# Substitutions in a nanobody designed against ribonuclease VapC

The target was ribonuclease VapC from the Microgenomates group.

Target sequence: MDKFLIDSDIIIWYLKGRDKEVQLLEELSRKGELFTSVVTIAEIRAGLTKDAKKIIRELKNIFKPLDITEEIAELTGEFKQKYKLDIADMFIAATAVVNKLTLVTYNKKHFSMPQIKLYSVSTPR

Starting nanobody, numbered sequentially along the chain: QVQLVESGGGLVQTGDSLRLSCAASGRTISKYLMGWFRQAPGKERELVAAISPSGGDTYYADFAKGRFTISRDNAKNMLYLRMSSLKPEDTAVYYCAATFGVGFGVDPKQYKYWGQGTQVTVSS

Here is the predicted structure of the unmutated complex.
Amino acid sequence: MDKFLIDSDIIIWYLKGRDKEVQLLEELSRKGELFTSVVTIAEIRAGLTKDAKKIIRELKNIFKPLDITEEIAELTGEFKQKYKLDIADMFIAATAVVNKLTLVTYNKKHFSMPQIKLYSVSTPR
Amino acid sequence: QVQLVESGGGLVQTGDSLRLSCAASGRTISKYLMGWFRQAPGKERELVAAISPSGGDTYYADFAKGRFTISRDNAKNMLYLRMSSLKPEDTAVYYCAATFGVGFGVDPKQYKYWGQGTQVTVSS
């Protein structure tokens, strides 16, 4: 059973109702279990104004949130030092590696680490 | 694939109550936004009620508030609509609908899966 870590960009488009992301997430839910990071939850919450508590509650029903552990935080620091990319992306990368998840994101350029397994998605514009 | 089958429609009189059921198969519906829609002859399909995947949040069209109750039983893979104080204006084909995820879409185009509908006819 596959385990997918869903990045914030995909979940945000899904919440806006874009068909591509709704279809992608439904397909992934057939293939395996859906996860998200608490970093992603924070980013989504920051963008919500109406019904935020209800939306976050239902997101947690669909995506199992994963906490930032000390192991994840340390690996995030190592990734930040090595790749010099945005720290939020490095948290996502470390979460995927530590929890052995397949990362689902449009920002493949930011996740070139050999330790990361990427799910093949087309970048939307 | 989610398959949806409505039941419980029929001919009733003004003031009666009726419970519609929607049996889902192919997948558990626990991660699906579910809704009931209706379509009267010559009219567009309109939302009656929607319910979040967990069942914790509901939305009702103005004409349904206070008279209709949407509910779900994720363990049995069922969606329900209890209709009370029925009026002739409620005469329509009632459809069960589903889409993956969260939100309260009032637009039928937001729903991917549809049942074939069940007729409700309310006589004077």

All structures and outcomes here are computational predictions, and none was checked by experiment.

## The loops around target E58 and E26

The first variant, S52R/S54H, replaced two CDR2 serines that hydrogen-bonded to target E58. It ranked far worse than the starting design, which remained the current lead. No reliable complex was predicted, so new contacts could not be read. An arginine near a glutamate looks attractive, but S52 sat close against E58, and there may have been no room for a long side chain.

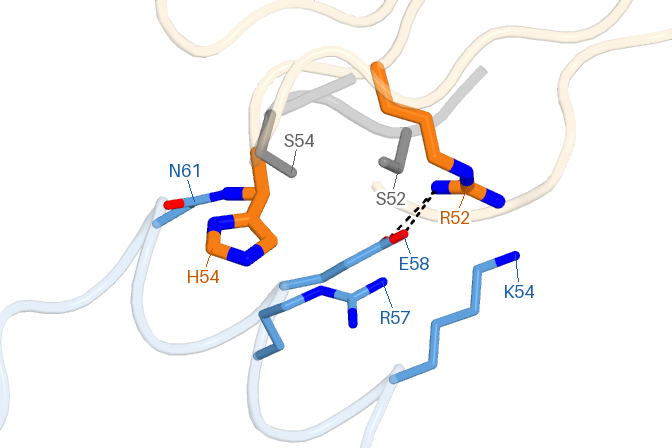
S52R/S54H beside target K54, R57, E58 and N61, with old side chains in gray, new ones in orange and target residues in blue. These views use one predicted model apiece and draw its polar contacts as dashes; the text goes by what most predictions agree on, which may be fewer bonds.

Y32D/V102F changed a CDR1 tyrosine that hydrogen-bonded to target E26 and a CDR3 valine that rested against target Y14 and E58. The pair was predicted to be severely damaging, and the nanobody's placement became uncertain. An aspartate facing E26 would probably be repelled, although the bulkier phenylalanine could also have contributed.

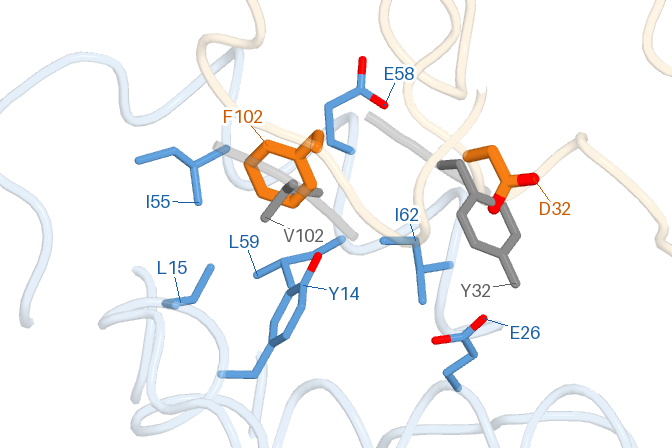
Y32D/V102F with target residues including Y14, E26 and E58.

In S54P/Y113E, the residues replaced were S54, bonded to target E58 through both backbone and side chain, and Y113 in CDR3, which hydrogen-bonded to target E26. This also ranked far worse and gave no dependable structure. Either change could explain it, since proline has no backbone NH to donate and glutamate would bring negative charge toward E26.

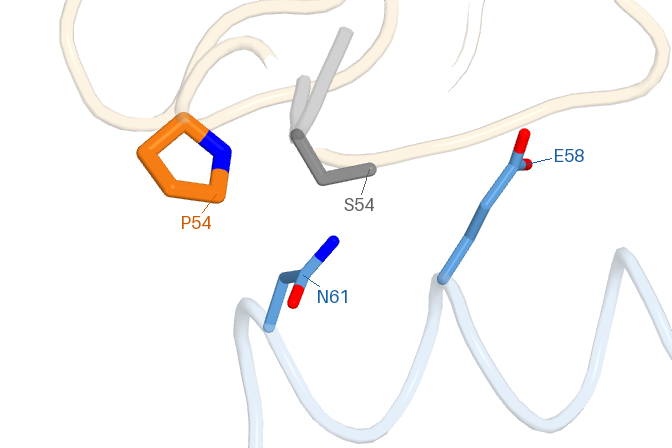
S54P beside target E58 and N61.

## Near target L15 and N61

G103V added a side chain at a CDR3 position that had no consistent contact with the target. It ranked far better and became the current lead. The valine only grazed target L15, while the salt bridge from binder D57 to target R57 and the backbone hydrogen bond from binder V102 to target Y14 disappeared. D57 also no longer sat near the like charge of target E58. These contacts hardly explain so large a gain; possibly replacing a flexible glycine with a branched residue steadied the loop.

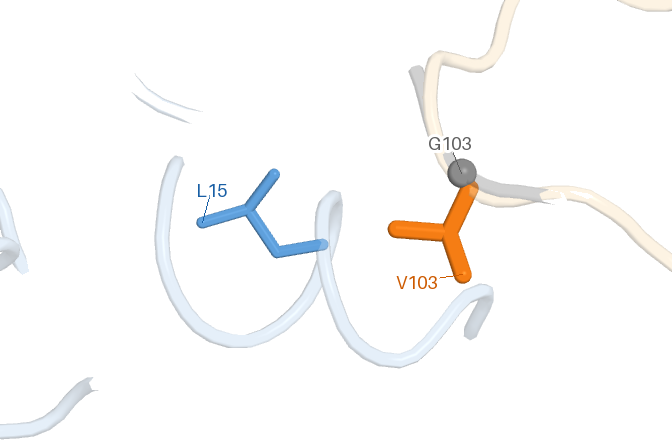
G103V next to target L15.

S30N/S54T altered a CDR1 serine whose backbone bonded to target N61, along with the CDR2 serine at target E58. The combination was predicted to be advantageous, and both substitutions were carried forward. N30 kept the same backbone bond, while T54 retained the hydrogen bonds and added packing against E58 and N61. Elsewhere, binder K112 came near the like charge of target R30. Threonine's extra methyl group is a plausible source of the gain, but it was not tested alone.

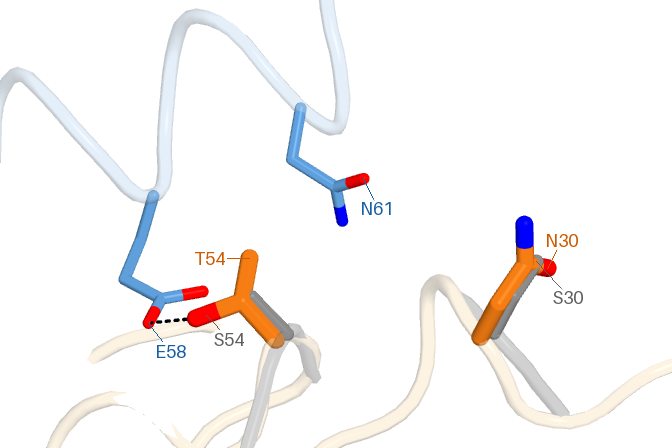
S30N/S54T with target E58 and N61.

## The hydrophobic patch and CDR2

S52I/F100S replaced the serine bonded to target E58 and a CDR3 phenylalanine that lay across target Y14, L25, E26, S29 and I62. Against the current lead it ranked far worse. No trustworthy binding geometry emerged. Serine would leave that largely hydrophobic patch uncovered, and isoleucine's side chain cannot hydrogen-bond to E58, so both changes may have hurt.

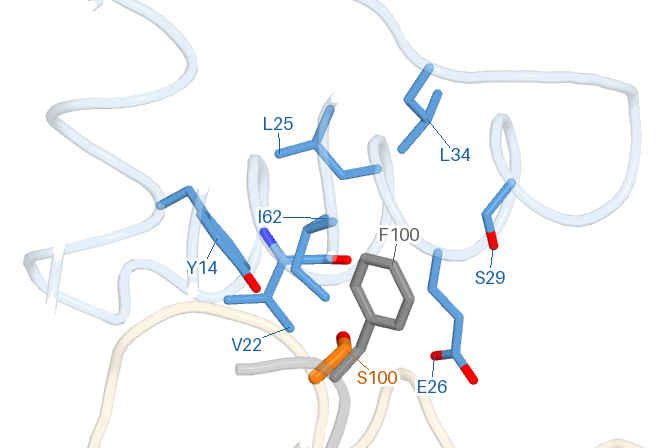
F100S, laid onto the earlier design's pose, among target residues including Y14, L25, E26 and I62.

T54L/F100I put aliphatic side chains in place of the same phenylalanine and of the threonine contacting target E58 and N61. The predicted damage was large, again without a reliable complex. Hydrophobicity alone may be insufficient at position 100, where a branched isoleucine cannot reproduce a ring's reach and flat face, though the leucine's share is unknown.

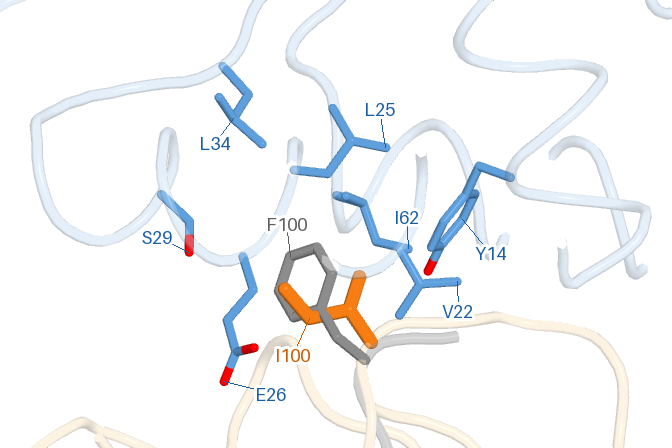
F100I with target residues including Y14, L25, S29 and I62.

Next, S52I/T54R removed the CDR2 hydroxyls that bonded to target E58. It ranked far below the current lead, and the nanobody could not be placed with confidence. Every variant that replaced S52 fared this way, which suggests a need for a small hydrogen-bond donor there, although each carried a second substitution.

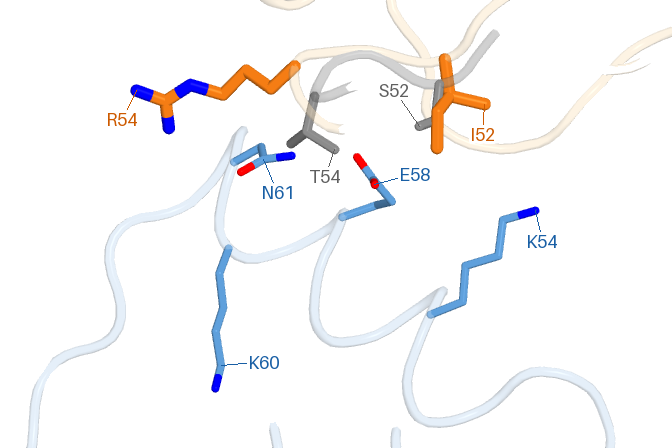
S52I/T54R beside target K54, E58, K60 and N61.

## CDR3 beside target Y14 to D19

G101S/Q110K changed two CDR3 residues, a glycine that brushed target Y14 and a glutamine with no persistent target contact. This variant ranked better and became the current lead. S101 still made only glancing contact with Y14, but K110 formed a salt bridge with target D19 and a hydrogen bond to the backbone of target G17. A long, positive side chain reaching an unused acid is the likelier explanation, though serine may also have influenced the loop's shape.

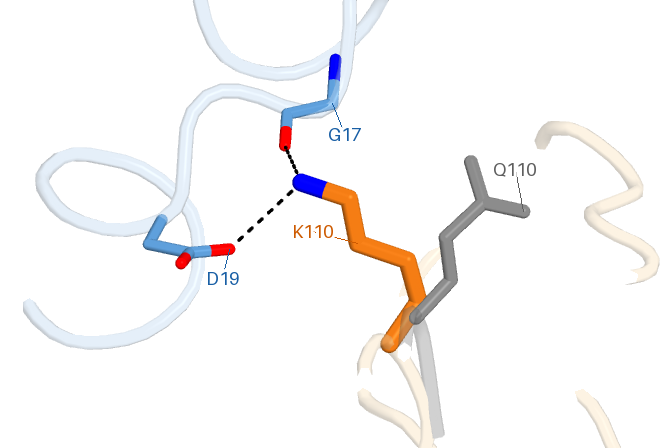
Q110K with target G17 and D19.

## CDR2 along the target helix from K54 to N61

T54P/Y113H exchanged the threonine bonded to target E58 and the tyrosine bonded to target E26. It was predicted to be strongly damaging. H113 preserved the hydrogen bond and packing with E26, whereas P54 touched only target N61, and binder S52 lost its hold on E58 too. Binder F100 traded packing against target Y14 for a backbone hydrogen bond, and binder D57 came near the like charge of E58. Proline probably disrupted the whole network around E58, consistent with the earlier variant containing S54P.

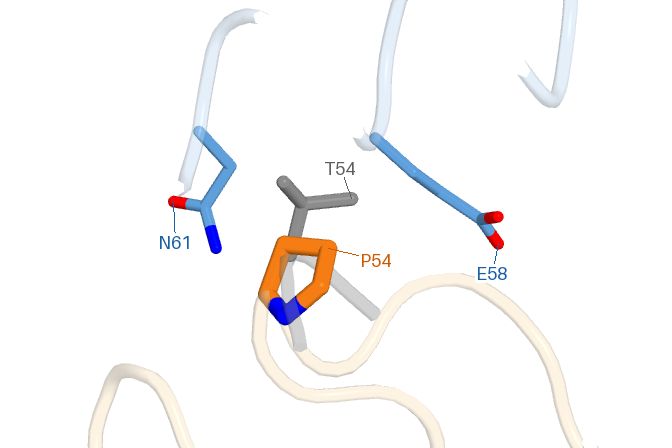
T54P beside target E58 and N61.

D57E lengthened a CDR2 aspartate that packed against target K54 and formed a salt bridge with it. The ranking hardly moved, so the current lead stayed. Glutamate kept those contacts and added a salt bridge to target R57. Such ion pairs may be worth little where water competes for the charges.

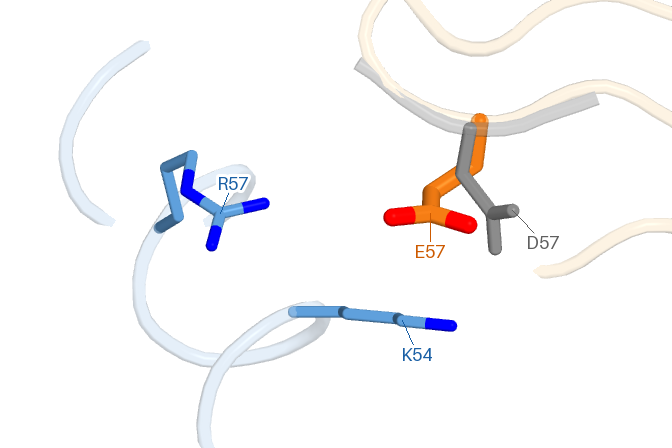
D57E with target K54 and R57.

D57Q/T99W neutralized that aspartate and enlarged a CDR3 threonine that lightly touched target V22. Predicted to be tolerated but no better, it was not kept. Q57 still lay against target K54 without the salt bridge, and the tryptophan merely skimmed target G17 and V22. Binder R27 lost its hydrogen bond to the backbone of target S29. The charge at 57 thus appeared dispensable, and the large ring seemed to find little to fill.

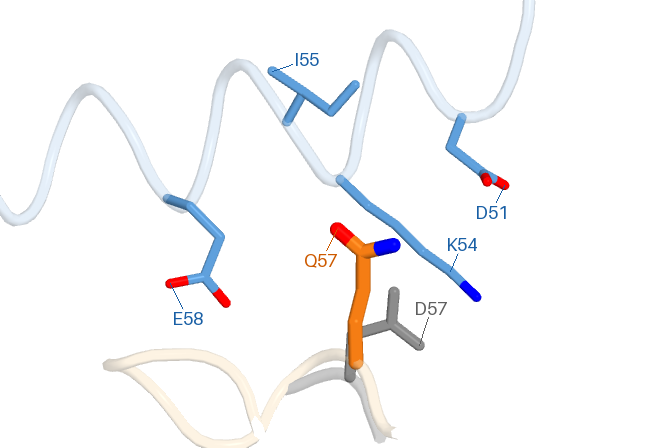
D57Q near target D51, K54, I55 and E58.

T54M/S101M placed methionines at the threonine contacting target E58 and N61 and at the serine grazing target Y14. It ranked about level with the current lead, which was retained. M54 lost the side-chain hydrogen bond but kept the backbone bond to E58 and the packing, while M101 reached target V22. Binder F100 gained a backbone bond to Y14, and binder R27 lost its bond to the backbone of target S29. Unless the gains masked a cost, position 54 seems to depend more on its backbone NH than on a hydroxyl or small size.

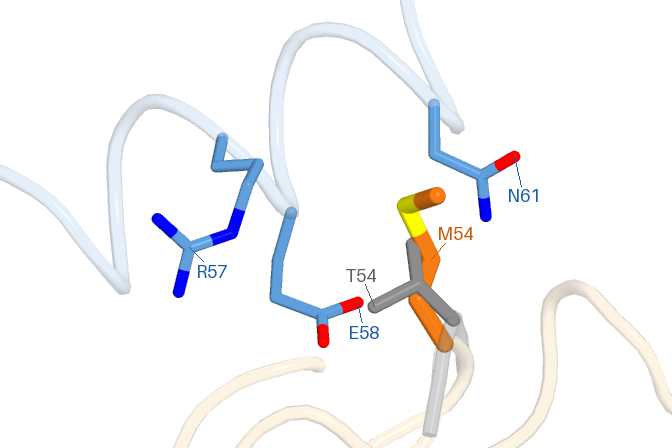
T54M beside target R57, E58 and N61.

With D57L, a hydrophobic residue replaced the aspartate paired with target K54. The predicted effect was neutral, and D57 stayed. Leucine packed against target D51 and K54, and the backbone of binder G56 gained a hydrogen bond to target E58. Acidic, polar and nonpolar residues had now ranked alike here, suggesting a permissive position.

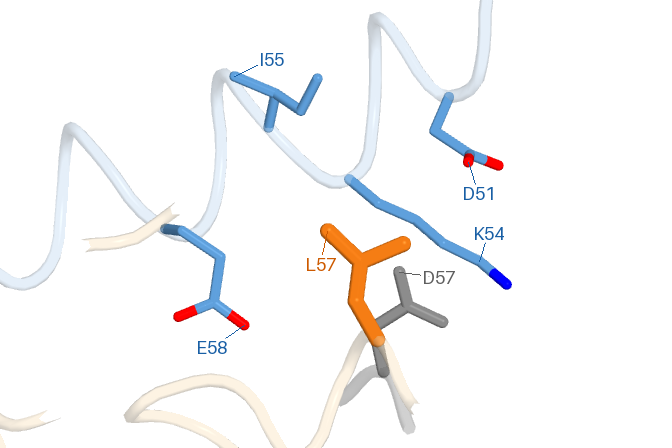
D57L near target D51, K54, I55 and E58.

## CDR3 between target Y14 and I62

S101D/V102M replaced the serine at the edge of target Y14 and the valine resting on target E58. It ranked worse and was dropped. D101 lay against target V22, and M102 spread across target Y14, L15, E58, L59 and I62. Hydrogen bonds appeared from binder K31 to target I62 and from binder F100 to target Y14, but binder V103 left target L15 and binder K110 lost its bond to target G17. Placing a charge against valine, or displacing the loop with methionine, may have outweighed the added packing.

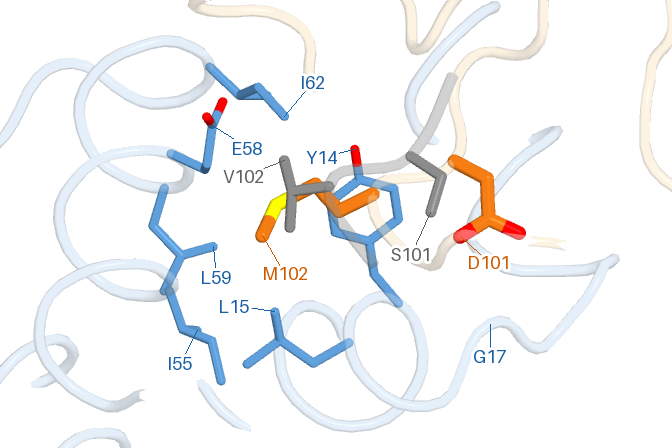
S101D/V102M with target residues including Y14, L15, E58, L59 and I62.

## The whole interface

The best design carried S30N/S54T/G101S/G103V/Q110K. It ranked far better than the start, and its interface was predicted with confidence.

Final sequence: QVQLVESGGGLVQTGDSLRLSCAASGRTINKYLMGWFRQAPGKERELVAAISPTGGDTYYADFAKGRFTISRDNAKNMLYLRMSSLKPEDTAVYYCAATFSVVFGVDPKKYKYWGQGTQVTVSS

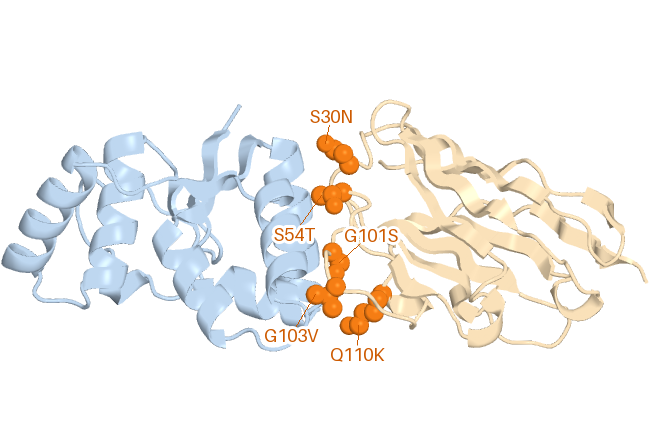
The final complex, with the target in pale blue, the binder in pale orange and side chains that differ from the start as orange spheres.

The predictions favor a binder that satisfies target E58 and E26 and covers the hydrophobic patch around target L25 and I62. On the nanobody, that means serine at 52 and a free backbone NH at 54, with threonine suiting well, to meet E58. Y32, Y113 and K112 supply hydrogen bonds and positive charge to E26, and the ring of F100 covers the patch. Valine at 103 gave the only gain traceable to a single substitution, while lysine at 110, facing target D19, probably helped as well. Binder position 57 accepted varied chemistry without benefit.

The predictions disfavor proline at binder position 54, bulky residues at 52, loss of the ring at 100, acidic residues facing target E26, and the S101D/V102M combination. Because these cautions come from paired substitutions, the blame placed on any single residue remains an inference.